Editing an antibody Fv against a PilZ domain

The target is a PilZ domain-containing protein from Rhizobiaceae, possibly just one domain of it: MEQPDRRRQPRLRALKAGRAILPGGHSTFDCMIRNLSPLGAKVSFESTADIPPQFRLRLEDGTTHDCAVKWRSPREIGVEFLDALAS

The starting design pairs a heavy and a light variable domain: VH: QVQLVQSGAEVKKPGSSVKVSCKASGGSFKYLTISWVRQAPGQGLEWMGRITFAWGTANYAQKFQGRVTITADKSTSTAYMELSSLRSEDTAVYYCARRDYDKSHSPNALLYWGQGTLVTVSS VL: DIQMTQSPSSVSASVGDRVTITCRASQGIRNYLAWYQQTPGKAPKLLIYAASSLQSGVPSRFSGSGSGTDFTLTISSLQPEDFATYYCQQSYLRPYTFGPGTKVDIK

A model of the two together, with the target as the first chain:
Amino acid sequence: MEQPDRRRQPRLRALKAGRAILPGGHSTFDCMIRNLSPLGAKVSFESTADIPPQFRLRLEDGTTHDCAVKWRSPREIGVEFLDALAS
Amino acid sequence: QVQLVQSGAEVKKPGSSVKVSCKASGGSFKYLTISWVRQAPGQGLEWMGRITFAWGTANYAQKFQGRVTITADKSTSTAYMELSSLRSEDTAVYYCARRDYDKSHSPNALLYWGQGTLVTVSS
Amino acid sequence: DIQMTQSPSSVSASVGDRVTITCRASQGIRNYLAWYQQTPGKAPKLLIYAASSLQSGVPSRFSGSGSGTDFTLTISSLQPEDFATYYCQQSYLRPYTFGPGTKVDIK
């Protein structure tokens, strides 16, 4: 879900930077994380064409999540966190 | 052709454990996820959990948390579901199922199903 | 957990009839809804994914609609091979719960 309005600073970094790590560990893609929750996130990429159906997401703070794609557009992917506990 | 082949039927006593196997063949295995669904006689379908092979990550329905363990062996493309502390209400057909990783934007829709494994729990 | 309900629990219909089955989620699940057909003694078969997308190889007489909490499976002209039980399943939040099923009997 979208977060509330953040109009005070038009260029403010409201997003968390991250990196998508593909299985095997040889390929990574820079990304920005939106709508982060304990169960999932919306993740923005320059392009989603090469992002596989599963990847590991690493945030700048060292946090990692095992992700499965729930939906995809040319620049965004909605993910479910596979390593999160349900309820 | 994509197939899921499960181990054979089992008869178990209350308090024991059962381990059902599910071997995947055909199709791509790189992003394989195997889900486990059971169906008691005359009843509906109940999602138990799943495992992703790429990372070894398993998720369980809370109802089964602590009693179910789902594991995977990448080298044989086989998933295992073990249910412990069996009770008579665990009598069911246990299915494994997977999605088509190549084409789906609905990653949890279950396209391919195993033949089912009947587990009977009786004294 | 998200509860799924289905209506009716059963229906008797003739070949050629239009059959409508509804599925309701206890909270919004967007379009993360699948429909399955199960004949006696067999594993379920995927018919519809993403609420309205017809799975490859499934006859066009099957269609799905809805979003949010209310969903419908329609069989436009019932065939003899369609007598079965139909289940919806949400894939929005774990556990990915199924509806209780709707049994369609051919008269």
């Amino acid at each position: 879900m979208e977060q509330p309005d953040r109009r005070r600073q038009p260029r403010l970094r409201a997003l968390k930077a991250g990196r998508a790590i593909l299985p095997g560990g040889h390929s990574t893609f820079d990304c920005m994380i939106r709508n982060l929750s304990p169960l999932g996130a919306k993740v923005s990429f320059e392009s989603t064409a090469d992002i596989p159906p599963q990847f590991r997401l690493r945030l700048e703070d060292g946090t990692t999540h095992d992700c499965a794609v729930k939906w995809r557009s040319p620049r965004e992917i909605g993910v479910e966190f596979l390593d999160a506990l349900a309820s | 052709q994509v197939q899921l082949v499960q181990s054979g039927a089992e008869v178990k006593k209350p308090g024991s454990s059962v381990k059902v196997s599910c071997k995947a063949s055909g199709g791509s295995f790189k992003y394989l996820t195997i889900s486990w669904v059971r169906q008691a006689p005359g009843q509906g379908l109940e999602w138990m959990g799943r495992i992703t092979f790429a990372w070894g990550t398993a998720n369980y329905a809370q109802k089964f948390q602590g009693r179910v363990t789902i594991t995977a062996d990448k080298s044989t493309s086989t998933a295992y579901m073990e249910l412990s502390s069996l009770r008579s209400e665990d009598t069911a057909v246990y299915y494994c199922a997977r999605r088509d990783y190549d084409k789906s934007h609905s990653p949890n829709a279950l396209l391919y199903w195993g033949q089912g494994t009947l587990v009977t729990v009786s004294s | 957990d998200i509860q799924m309900t289905q209506s009716p629990s059963s229906v008797s219909a003739s070949v050629g009839d239009r059959v409508t089955i509804t599925c309701r989620a206890s909270q919004g699940i967007r379009n993360y809804l699948a429909w399955y057909q199960q004949t006696p003694g067999k594993a379920p078969k995927l018919l519809i994914y993403a609420a309205s997308s017809l799975q490859s190889g499934v006859p066009s007489r099957f269609s799905g609609s809805g979003s949010g909490t209310d969903f419908t499976l329609t069989i436009s002209s019932l065939q003899p091979e369609d007598f079965a039980t139909y289940y919806c399943q949400q894939s929005y939040l774990r556990p990915y719960t199924f509806g209780p099923g709707t049994k369609v009997d051919i008269k």

Residues are numbered sequentially along each chain, not by an antibody scheme. All structures and binding outcomes here are computer predictions, and none is measured.

In the starting design, heavy Tyr31 lies against target Pro23, Pro52, Pro53 and Gln54, and heavy Thr33 hydrogen-bonds to Gln54. CDR-H2 spreads over the adjoining strands, with heavy Trp55 covering target Leu22, Pro23, Phe55, Arg56 and Asp66. Heavy Arg50 and light Arg94 form salt bridges with target Glu80, which also accepts a hydrogen bond from light Tyr96. Target Lys70 rests against light Tyr32 and bonds to the backbone of light Ser91 and Tyr92. Each mutant is made from, and compared with, the best design so far, called the reference.

The heavy W55F+S106N mutant probably binds the target better. In CDR-H2, the smaller ring gives up target Leu22 and Pro23, keeps Phe55, Arg56 and Asp66, and picks up Gln54. In CDR-H3, Ser106 only grazes target Lys70, and Asn106 has no lasting partner. Phenylalanine may fit the strand surface more neatly, though the edits cannot be separated. Both go into the reference.

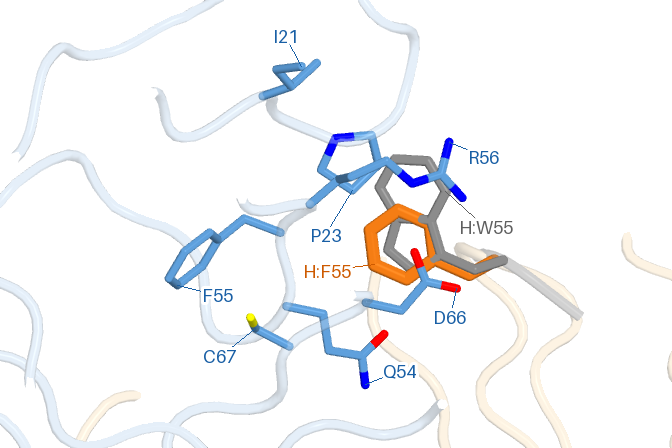
Heavy W55F near target Gln54, Phe55, Arg56 and Asp66, with the old side chain gray, the new one orange and target residues blue. Each close-up shows one of several predicted models, with close polar atoms joined by dashes; the description keeps to bonds found in a majority of the models.

Next is light R30N, probably indistinguishable from the reference in binding. This CDR-L1 arginine just brushes target Glu2, and asparagine makes no stable contact. The opposite charges apparently meet too fleetingly to matter. The reference keeps Arg30.

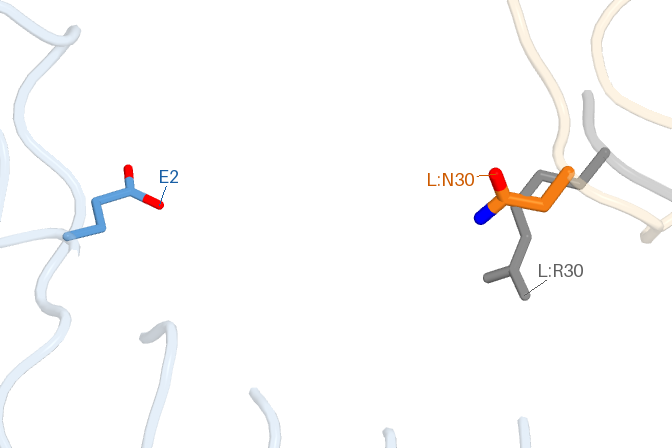
Light R30N near target Glu2.

If light Y32K+Y92R is tested, it should come out behind the reference. Lysine in CDR-L1 only skims target Lys70 and Trp71, where the tyrosine ring sat against Lys70. Arg92 in CDR-L3 retains the backbone hydrogen bond to Lys70. Losing the ring and placing positive charges beside a lysine are both plausible costs. Neither edit is kept.

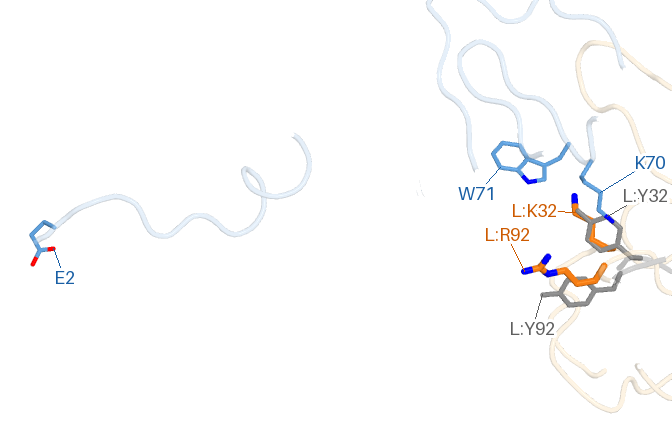
Light Y32K and Y92R near target Glu2, Lys70 and Trp71.

The sequence containing heavy Y31I+K103E is predicted to bind far more loosely, and it has no reliable docked position. Isoleucine removes the broad CDR-H1 ring lying on the target's prolines, while glutamate reverses a CDR-H3 charge that hardly reaches target Arg72. The ring, with its more extensive contacts, seems the likelier loss, but this is unproven. The pair is dropped.

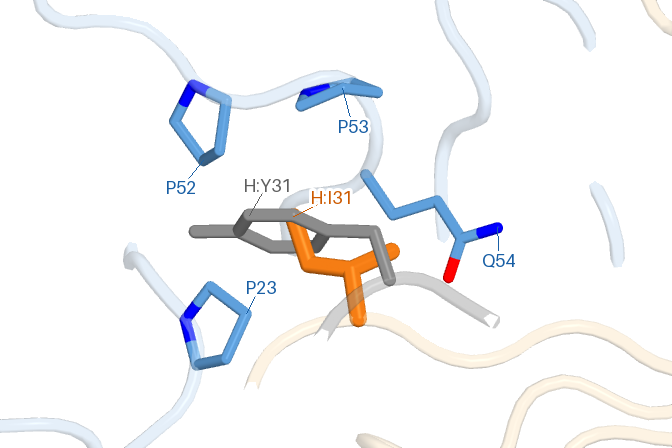
Heavy Y31I near target Pro23, Pro52, Pro53 and Gln54.

Once heavy R99W is introduced, predicted binding is neither tighter nor weaker. Neither side chain holds a contact with the target from this CDR-H3 position, so the added aromatic surface seems to go unused. Heavy Tyr31 slips away from target Pro23 at no evident cost. Arg99 stays.

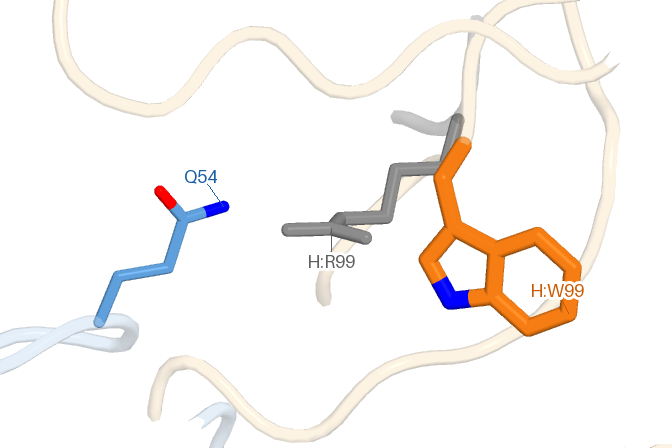
Heavy R99W with target Gln54.

The heavy Y31W+R99N mutant probably binds about as well as the reference. Trp31 reproduces the tyrosine's contacts with target Pro23, Pro52, Pro53 and Gln54, including the backbone hydrogen bond to Gln54, and Asn99 remains out of contact. Flat rings stack well on prolines, and this patch appears to accept a larger one without rewarding it. The reference is unchanged.

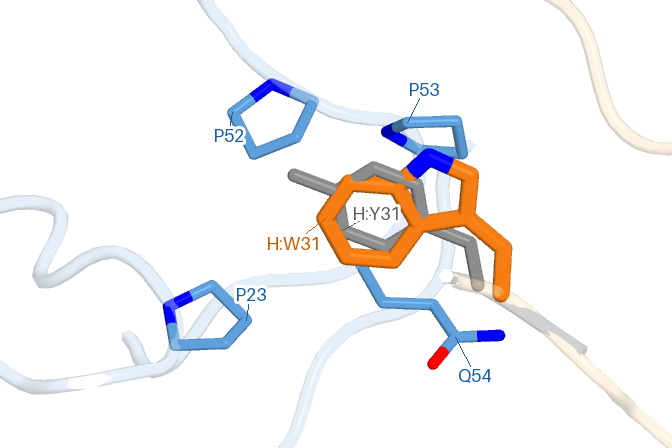
Heavy Y31W near target Pro23, Pro52, Pro53 and Gln54.

Next is heavy Y101R + light Y92V, probably far looser than the reference. In the reference, heavy Tyr101 in CDR-H3 leans on target Pro53, and light Tyr92 bonds to target Lys70 through its backbone. The mutant has no dependable placement, so its contacts cannot be read. Arginine may be a poor partner for the proline, or branched valine may disturb CDR-L3. Both tyrosines stay.

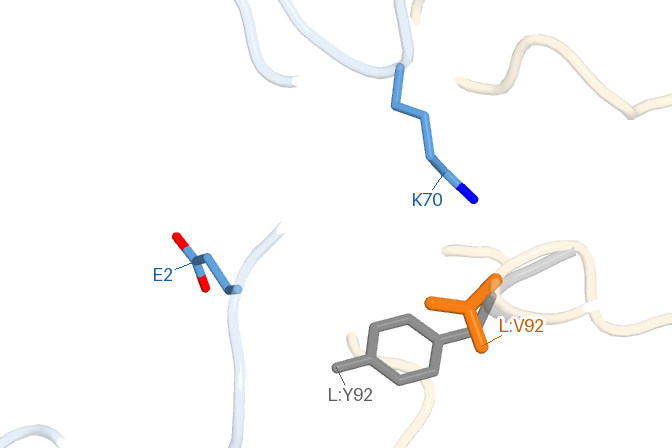
Light Y92V laid onto the reference pose, near target Glu2 and Lys70.

If heavy F55H+Y101R is tested, it should come out far behind the reference. Again no convincing complex forms. Histidine puts a smaller, polar ring where heavy Phe55 covers target Gln54, Phe55, Arg56 and Asp66. Y101R is shared with the previous mutant, which casts suspicion on losing the ring at target Pro53, although histidine may also contribute. Neither edit is carried forward.

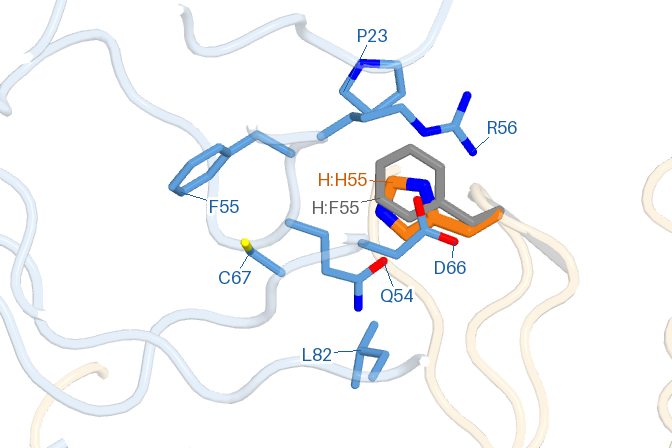
Heavy F55H laid onto the reference pose, near target Gln54, Phe55, Arg56 and Asp66.

The sequence containing light Y92R+Y96Q is predicted to bind more loosely. Arg92 again preserves the backbone bond to target Lys70, but the shorter Gln96 in CDR-L3 hardly reaches target Glu80, and the tyrosine's hydrogen bond is gone. That loss could explain the result, though Y92R has now appeared in two weaker mutants. The pair is set aside.

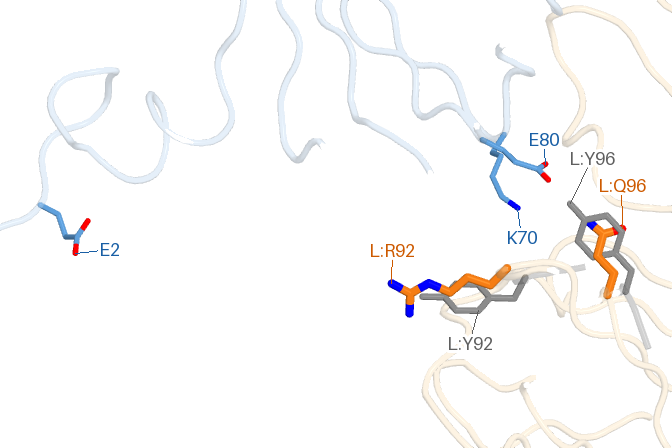
Light Y92R and Y96Q near target Glu2, Lys70 and Glu80.

Once heavy T33R+T52N is introduced, the Fv is expected to be a weaker binder. Arg33 in CDR-H1 gains a salt bridge to target Glu80 but trades its hydrogen bond to target Gln54 for simple contact. Asn52 in CDR-H2 keeps target Leu82 and loses Gln54. Elsewhere, heavy Ala54 meets target Gln54 and heavy His105 meets target Trp71. Glu80 already has arginine partners, so another may not repay disturbing the threonines around Gln54. Both threonines remain.

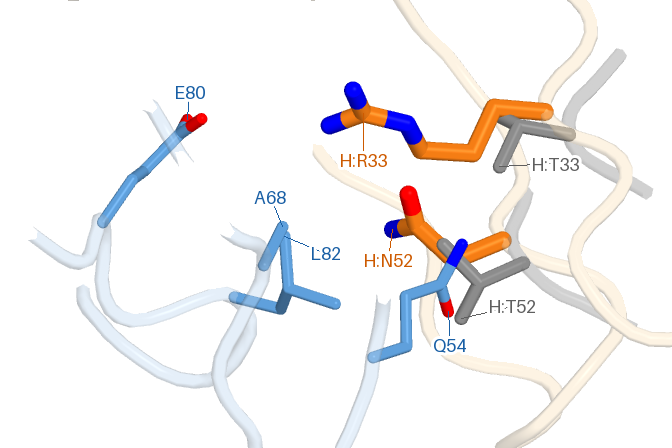
Heavy T33R and T52N near target Gln54, Glu80 and Leu82.

The light R94T mutant probably binds the target worse. From CDR-L3, Arg94 lies along target Glu80, pairs with its charge and hydrogen-bonds to the backbone of target Ala84. Short, neutral threonine only grazes Glu80, and a new contact between heavy Thr57 and target Asp83 does not compensate. This single edit suggests that the arginine's reach and charge matter, and Arg94 is retained.

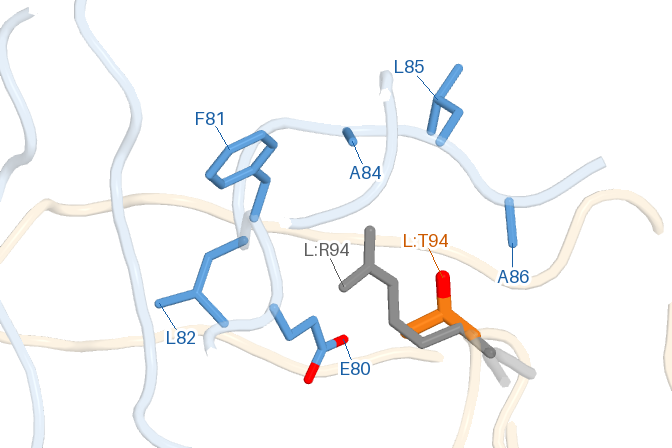
Light R94T near target Glu80, Phe81 and Ala84.

Next is light Y32F, probably tighter than the reference. Without its hydroxyl, the CDR-L1 ring keeps target Lys70 and also settles against target Trp71. A nonpolar ring plausibly suits the lysine's hydrocarbon stem and the neighboring indole, which also fits the weaker result with lysine here. The gain comes even though light Arg94 loses its bond to target Ala84. Phe32 joins the reference.

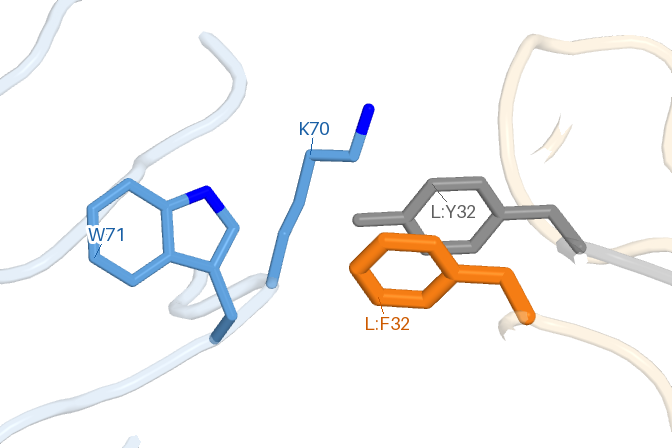
Light Y32F near target Lys70 and Trp71.

If light Y92H+R94V is tested, it should come out behind the reference. His92 maintains the backbone bond to target Lys70, while Val94 gives up the salt bridge and scarcely meets target Glu80. As with threonine, the missing charge is a likely cause, though histidine's share is unknown. Neither edit is adopted.

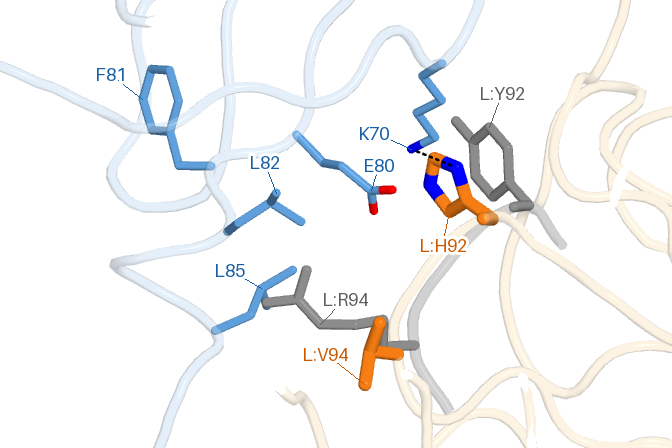
Light Y92H and R94V near target Lys70 and Glu80.

The sequence containing heavy Y31F+F55Y is predicted to bind far more loosely, with no trustworthy pose. Position 31 loses a hydroxyl beside target Pro52 and Pro53, and position 55 gains one on a ring whose contacts by now include target Leu82. Tyr31's hydrogen bond to target Gln54 uses backbone, so the contacts do not explain so large a fall or say which edit causes it. The reference stands.

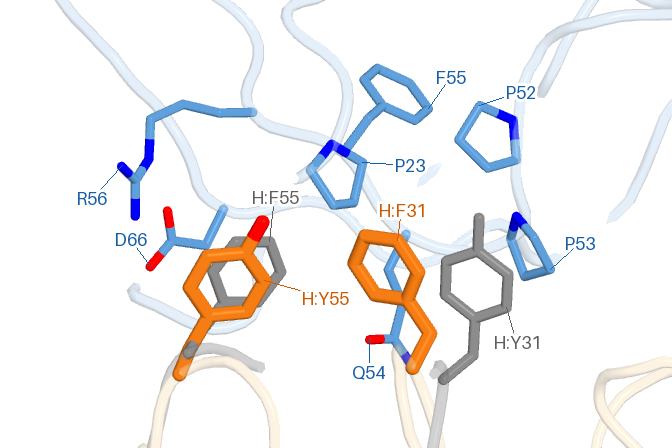
Heavy Y31F and F55Y laid onto the reference pose, near target Pro52, Pro53, Gln54 and Arg56.

Once heavy H105G is introduced, predicted binding stays about the same. In CDR-H3, histidine's contact with target Pro53 gives way to a hydrogen bond from the glycine backbone to target Arg72. The flexible loop may simply exchange one modest interaction for another. His105 is kept.

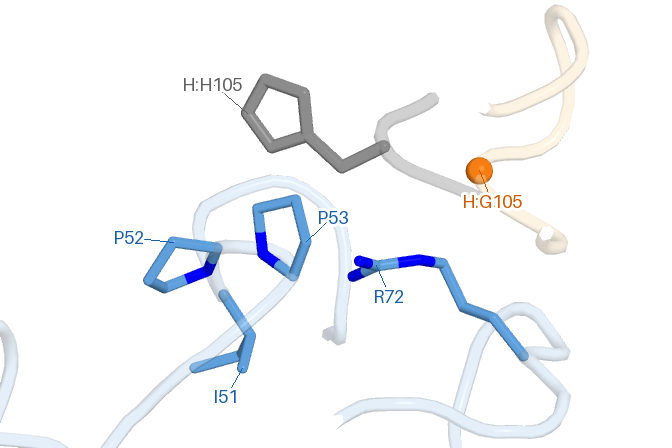
Heavy H105G near target Pro53 and Arg72.

The heavy A54V+A58T mutant probably binds the target better. In CDR-H2, Ala54 only brushes target Gln54, whereas valine fits against both Gln54 and target Pro23. Position 58 has no stable contact before or after, and light Arg94 regains its bond to target Ala84. Valine filling a small gap is the natural reading, though threonine could help indirectly. Both edits enter the reference.

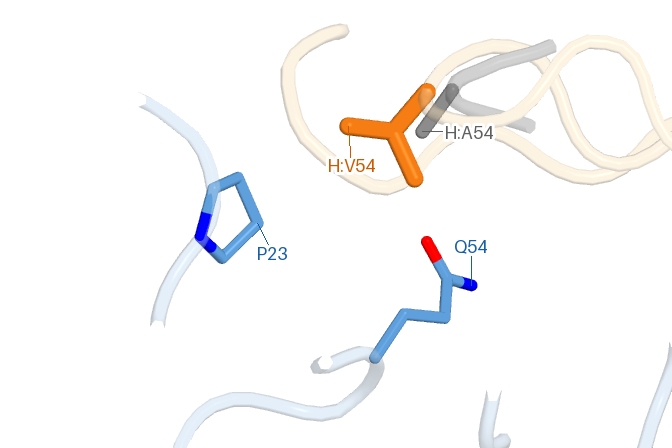
Heavy A54V near target Pro23 and Gln54.

Next is light R94Y, probably far looser than the reference. Tyrosine lies against target Glu80 and hydrogen-bonds to it, but the salt bridge and the bond to target Ala84 disappear. Heavy Arg50 also loses its salt bridge to Glu80, heavy Val54 leaves target Gln54, and heavy Thr57 leaves target Leu82. Light Tyr96 gains a hydrogen bond to target Lys70. The bulky, neutral ring seems to unsettle the wider interface, and the edit is dropped.

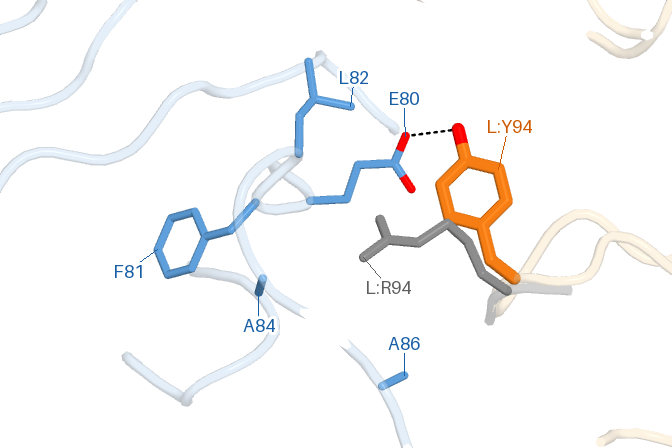
Light R94Y near target Glu80, Leu82 and Ala84.

The best design carries heavy A54V+W55F+A58T+S106N and light Y32F. It is predicted to bind far better than the starting design, with a confidently modelled interface.

Its sequence is: VH: QVQLVQSGAEVKKPGSSVKVSCKASGGSFKYLTISWVRQAPGQGLEWMGRITFVFGTTNYAQKFQGRVTITADKSTSTAYMELSSLRSEDTAVYYCARRDYDKSHNPNALLYWGQGTLVTVSS VL: DIQMTQSPSSVSASVGDRVTITCRASQGIRNFLAWYQQTPGKAPKLLIYAASSLQSGVPSRFSGSGSGTDFTLTISSLQPEDFATYYCQQSYLRPYTFGPGTKVDIK

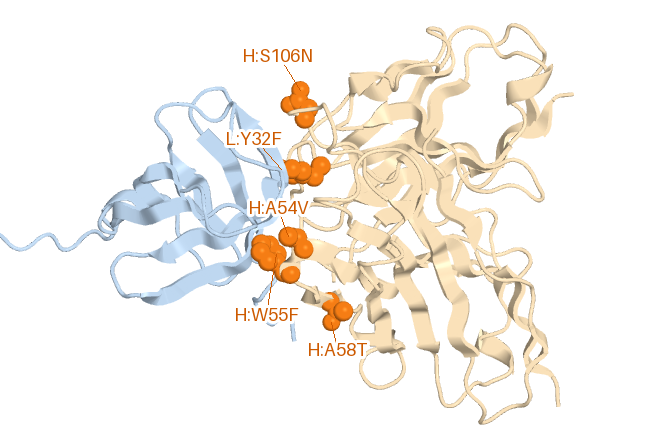
The whole final complex, with the target pale blue, the binder pale orange and side chains that differ from the start as orange spheres.

On this target, the predictions favor close nonpolar packing around a charged anchor at Glu80. That glutamate is best served by light Arg94, alongside heavy Arg50 and the hydroxyl of light Tyr96. Target Lys70 and Trp71 favor phenylalanine at light 32, with the backbone of light 91 and 92 bonding to the lysine. The target's proline patch suits tyrosine or tryptophan at heavy 31 and, apparently, tyrosine at heavy 101. Around target Pro23, Gln54 and the adjoining strands, the favored set is valine at heavy 54, phenylalanine at heavy 55 and the compact threonines at heavy 33 and 52.

The clearest thing to avoid is a neutral replacement for light Arg94. With less certainty, since they come from paired edits, the predictions also disfavor positive charges beside target Lys70, an extra arginine at heavy 33, replacing heavy Tyr101 or light Tyr92 and Tyr96, isoleucine or phenylalanine at heavy 31, and histidine or tyrosine at heavy 55. The edits tried at light 30, heavy 99 and heavy 105 leave predicted binding about level.